Engineer: What is the target, and where does the binder sit?

Analyst: It is a family I36 peptidase inhibitor from an unclassified Streptomyces, possibly just one domain. The site spans helical residues, a strand and adjoining loops. All structures and binding effects here are computed predictions, not measurements.

Engineer: The binder is a nanobody, and both chains are numbered sequentially.

Target: MRKFWPMVAVGMAAAFLPVAAPQTTAAQELCPPGKFCLFENSNGRGHWASYTSATADVRRQGLTAARADLNASKHAWCLWSQPNYKGTKKVLPRSNQGLHNLGGSFLSAASASTPLC

Starting nanobody: QVQLQESGGGLVMTGGSLRLSCAVSGRTSSVLFMAWFRQAPGKEREFVSGMGWYRGSTYSADSVKDRFTISRDKTKNTVYLQMNSLKPEDTAVYYCAAIARGRQGNGELPETYDYWGQGTQVTVSS

What happens with N106Y and E108Q together in CDR3?

Analyst: Binder Asn106 rests against target Gly46 and His47, and Glu108 forms a salt bridge with target Arg45. Predicted binding is far weaker, with no reliable pose. Added bulk or lost charge could be responsible.

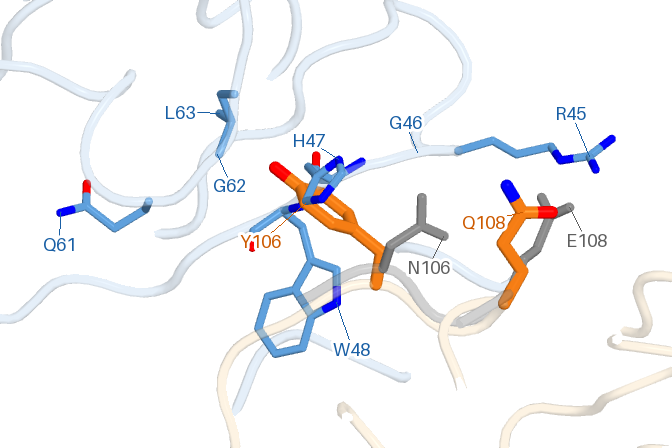
N106Y and E108Q overlaid on the parent's pose near target Arg45, Gly46 and His47, with old side chains gray, new ones orange and target residues blue. Only one of the repeated predictions is pictured each time, with dashes for its possible hydrogen bonds; the text goes by what most predictions agree on, which may be fewer bonds.

Engineer: And N106D alone?

Analyst: This puts a charge on the residue touching target Gly46 and His47. Predicted affinity falls sharply, and the binder's placement is uncertain. A carboxylate may suit this spot less than a neutral amide.

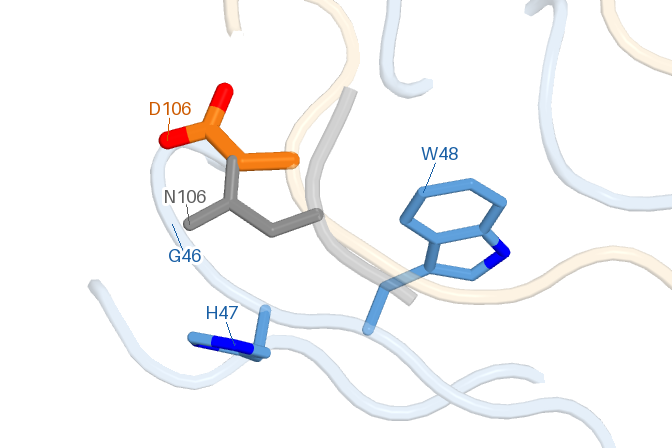
N106D beside target Gly46, His47 and Trp48.

Engineer: What about G105M?

Analyst: Binder Gly105 hydrogen-bonds to target Trp48, backbone to backbone. The variant ranks far lower and has no dependable pose. Such a close approach probably leaves little room for a side chain.

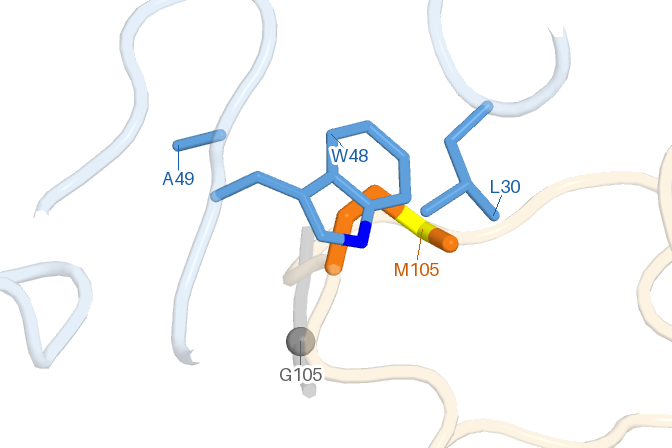
G105M overlaid on the parent's pose near target Leu30, Trp48 and Ala49.

Engineer: What does T58S do in CDR2?

Analyst: Binder Thr58 has no lasting target contact. The predicted effect is positive, so this becomes the parent sequence. Ser58 only grazes target Ala26, but new hydrogen bonds involving backbone link binder Tyr54 to target Glu29 and binder Gly102 to target Ser50. Removing a methyl may let the loops settle differently.

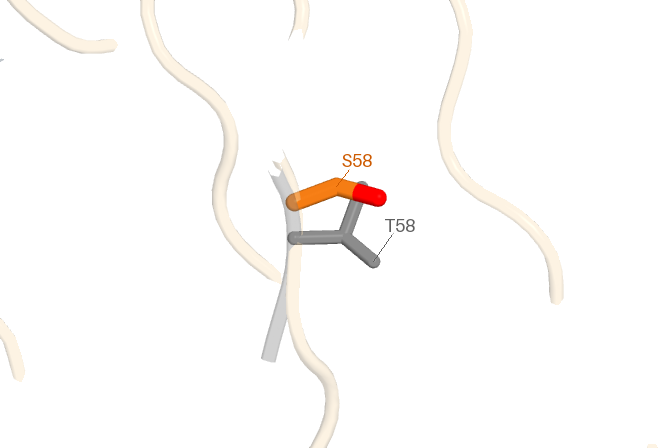
T58S, with no target residue close enough to draw.

Engineer: How about F33L with R103K?

Analyst: Binder Phe33, in CDR1, lies against target Ala26 and Leu30, while Arg103 bonds to target Ser50 through backbone. The pair is predicted to weaken binding. Both replacements keep those contacts, though binder Gly102 loses its bond. Leucine may fill the hydrophobic patch less fully, but the mutations' effects cannot be separated.

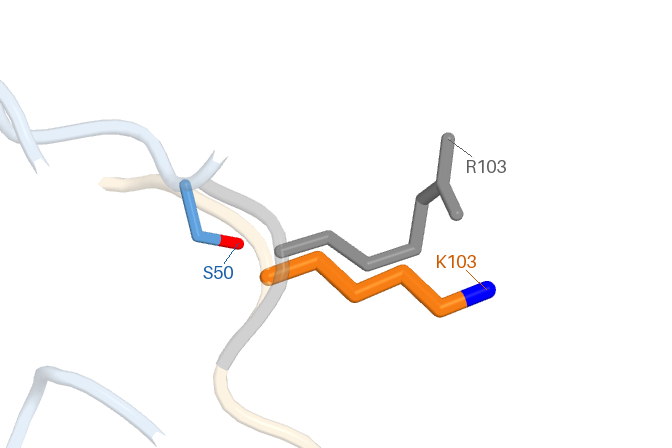
R103K beside target Ser50.

Engineer: And L32A with Y54T?

Analyst: Binder Leu32 brushes target Glu29, Leu30 and Pro32, and Tyr54 has its backbone bond to Glu29. This variant ranks lower. Thr54 keeps that bond, but Ala32 no longer reaches Pro32, and binder Arg103 loses its backbone pairing with target Ser50 while gaining a bond to Trp48. That rearrangement may be the cost.

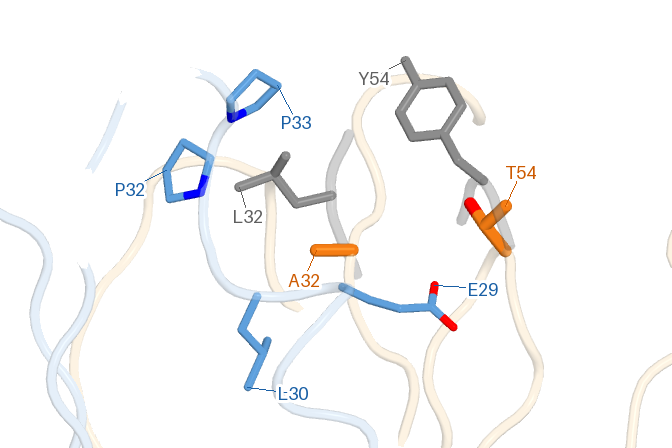
L32A and Y54T near target Glu29, Leu30 and Pro32.

Engineer: What comes of R55Y?

Analyst: Binder Arg55 leans on target Glu29 and makes a backbone hydrogen bond with it. Predicted affinity falls. Tyr55 retains both and also touches target Gln28, while the Gly102 bond disappears. A rigid ring may sit poorly by this acidic residue, though the contacts give no clear answer.

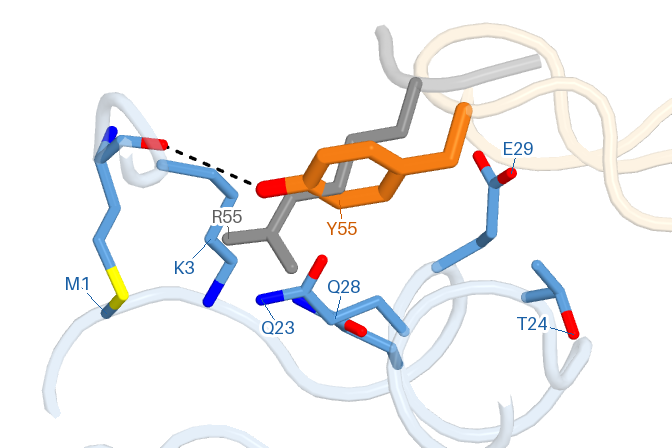
R55Y near target Gln28 and Glu29.

Engineer: What about Y54T by itself?

Analyst: Binder Tyr54 contributes the backbone bond to target Glu29. Predicted binding is essentially unchanged, and the parent sequence stays. Threonine preserves that bond, although binder Gly102 and Thr112 lose contacts. This points toward L32A, or the combination, as the earlier pair's problem.

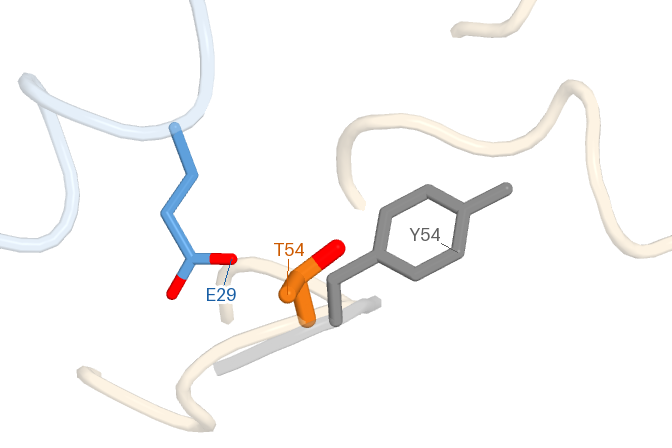
Y54T beside target Glu29.

Engineer: And Y59D?

Analyst: Binder Tyr59 lies against target Ala26 and Arg45. The variant ranks about level and is not kept. Asp59 forms a salt bridge with Arg45, but the Ala26 contact goes, as does binder Tyr54's bond. Gains and losses seem to cancel.

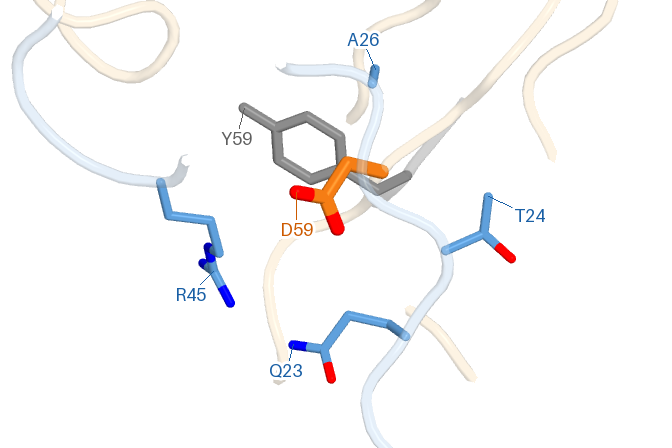
Y59D near target Ala26 and Arg45.

Engineer: What do V31I and R55N do together?

Analyst: Binder Val31 makes no steady contact, and Arg55 sits against target Glu29. Predicted binding is stronger, and both enter the parent sequence. Ile31 stays clear of the target. Asn55 keeps the backbone bond and adds hydrogen bonds to Glu29 and the backbone of target Thr25. A short amide plausibly suits this helix, though neither mutation is assessed alone.

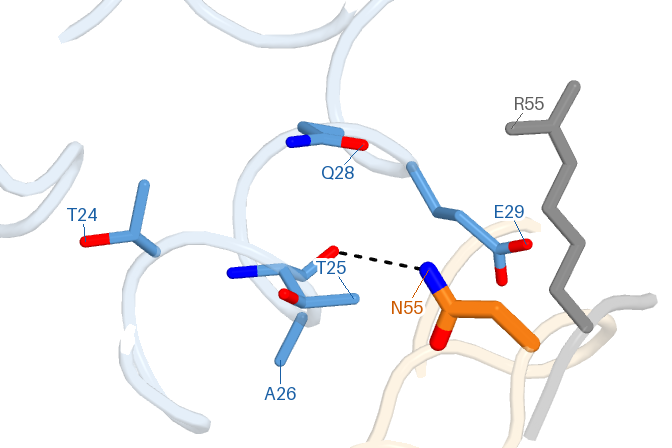
R55N near target Thr25 and Glu29.

Engineer: What does Y54T do in this parent sequence?

Analyst: Binder Tyr54 still has its backbone bond to target Glu29. The predicted effect is strongly negative, with no trustworthy pose. The contacts do not explain the difference from before, but tolerance evidently depends on the surrounding sequence.

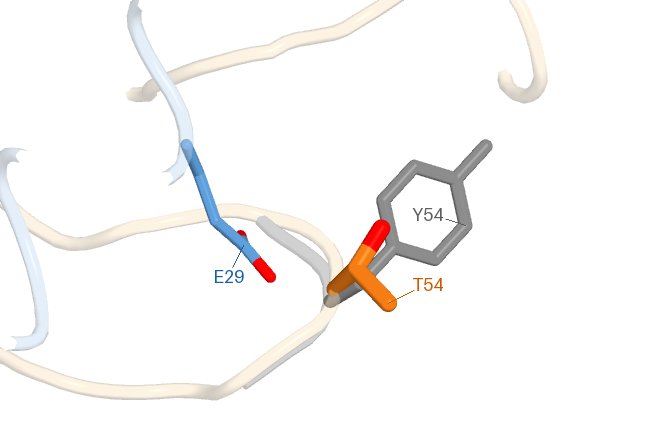
Y54T overlaid on the parent's pose beside target Glu29.

Engineer: How does G107A fare?

Analyst: Binder Gly107 only skims target Gly46 and Trp48. Predicted affinity rises, and the mutation joins the parent sequence. Ala107 nestles against target Leu30, so its methyl probably fills a small hydrophobic gap and may steady the loop.

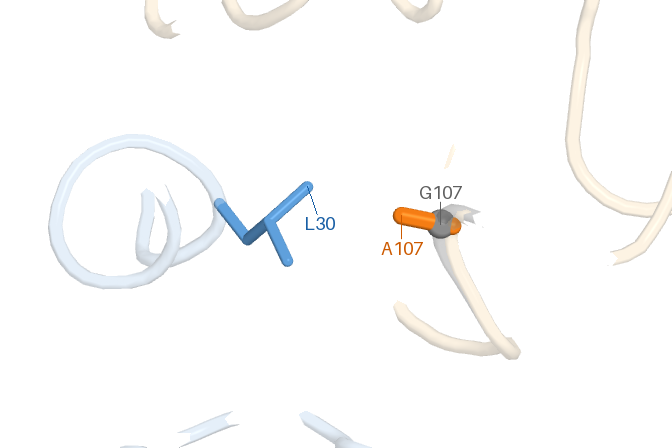
G107A beside target Leu30.

Engineer: And R103H?

Analyst: Binder Arg103 touches target Pro32 and bonds to Ser50. The predicted effect is neutral, so arginine stays. His103 loses Pro32 but keeps the Ser50 bonds, suggesting that backbone matters more here than positive charge.

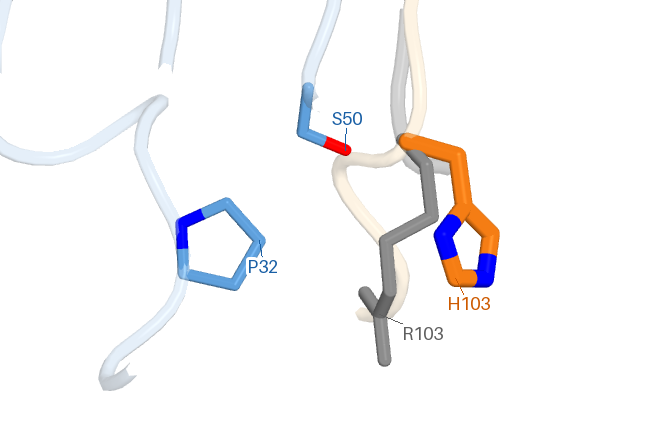
R103H near target Pro32 and Ser50.

Engineer: What about G105A?

Analyst: Binder Gly105 pairs with the backbone of target Trp48. Even this small addition is predicted to weaken binding greatly, leaving the pose unresolved. As with methionine, space may be lacking, or the loop may need backbone angles that favor glycine.

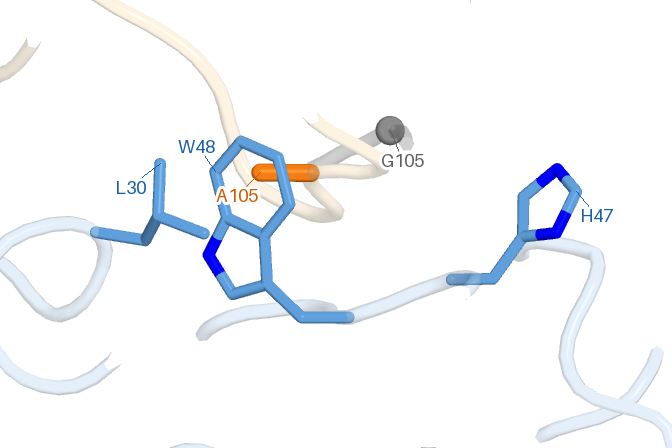
G105A overlaid on the parent's pose near target Leu30, His47 and Trp48.

Engineer: And F33L combined with N106D?

Analyst: Binder Phe33 covers target Ala26 and Leu30, and Asn106 meets Gly46 and His47. Predicted binding is weaker. Asp106 holds its contacts this time, but Leu33 loses Ala26, and binder Ala107 slips off target Leu30. Poorer hydrophobic packing is plausible, though either mutation could contribute.

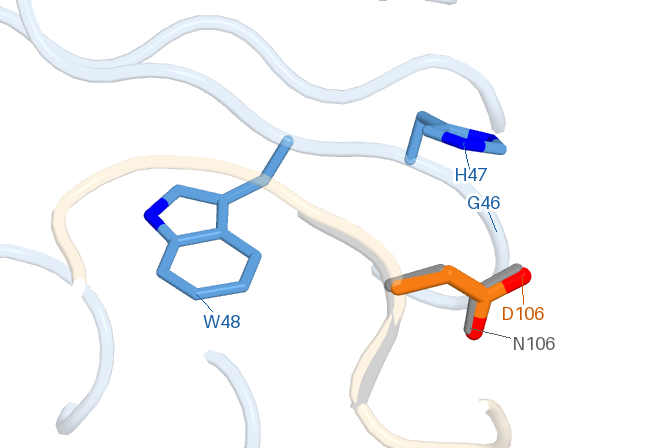
N106D near target Gly46, His47 and Trp48.

Engineer: What happens with G52R and Q104H?

Analyst: Binder Gly52 lightly touches target Ala26 and Glu29, while Gln104 rests on Ala49 and Gln61. The variant ranks much lower. His104 keeps its contacts and Arg52 presses on Glu29, but binder Trp53, Tyr54 and Asn55 lose hydrogen bonds to the helix. Arginine may push CDR2 away, although its effect is not isolated.

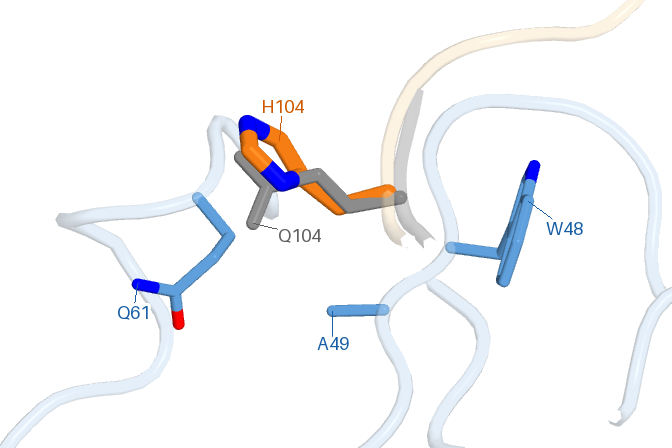
Q104H near target Trp48, Ala49 and Gln61.

Engineer: How about Y54R?

Analyst: Binder Tyr54 holds target Glu29 through the backbone bond. Predicted affinity hardly moves, and tyrosine stays. Arg54 keeps that bond without forming a salt bridge, so its charge seems to add little.

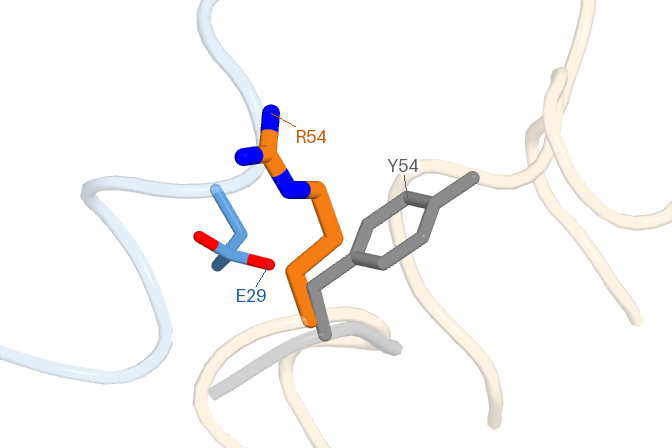
Y54R beside target Glu29.

Engineer: And Q104T?

Analyst: Binder Gln104 spans target Ala49 and Gln61. The predicted effect is negative. Thr104 reaches only Ala49, and binder Arg103 loses its bonds to target Ser50. A short, branched side chain may disturb the pairing with the strand.

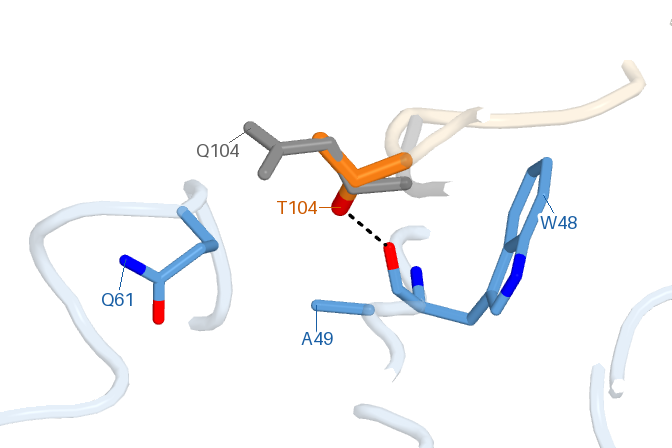
Q104T near target Trp48, Ala49 and Gln61.

Engineer: Which design is best overall?

Analyst: The one carrying V31I, R55N, T58S and G107A. It ranks far higher than the start, with a confidently predicted interface.

Final nanobody: QVQLQESGGGLVMTGGSLRLSCAVSGRTSSILFMAWFRQAPGKEREFVSGMGWYNGSSYSADSVKDRFTISRDKTKNTVYLQMNSLKPEDTAVYYCAAIARGRQGNAELPETYDYWGQGTQVTVSS

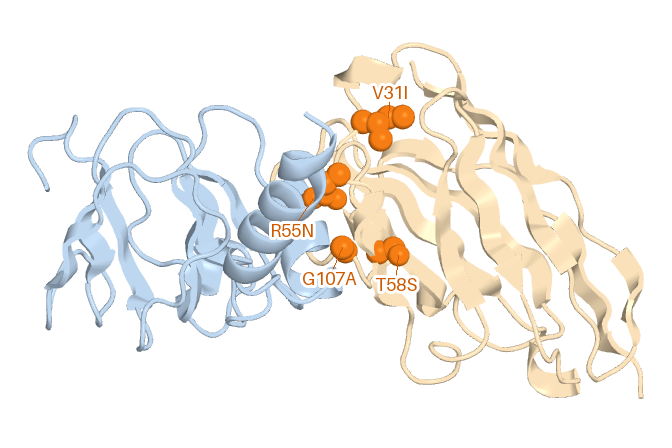
The final complex, with the target pale blue, the binder pale orange and side chains that differ from the start as orange spheres.

Engineer: So what does this target want from a binder?

Analyst: The predictions favor CDR3 running close along the target's strand, with binder Arg103 and Gly105 pairing with the backbone of target Ser50 and Trp48. In the binder, position 105 needs glycine, while 103 also accepts histidine. Gln104 supplies reach, Asn106 a neutral amide and Glu108 a charge facing target Arg45. Binder Phe33 and the small Ala107 cover target Leu30.

At the helix, they favor backbone bonds from binder positions 53 to 55 to target Glu29, with the short, polar Asn55 and a small Ser58 nearby. Binder position 59 takes tyrosine or aspartate beside target Arg45.

The predictions argue against any side chain at binder position 105, aspartate at 106, tyrosine at 55, threonine at 104 and, in the later sequence, threonine at 54. Less certainly, because the mutations come in pairs, they discourage bulk at 52 and shrinking Leu32 or Phe33.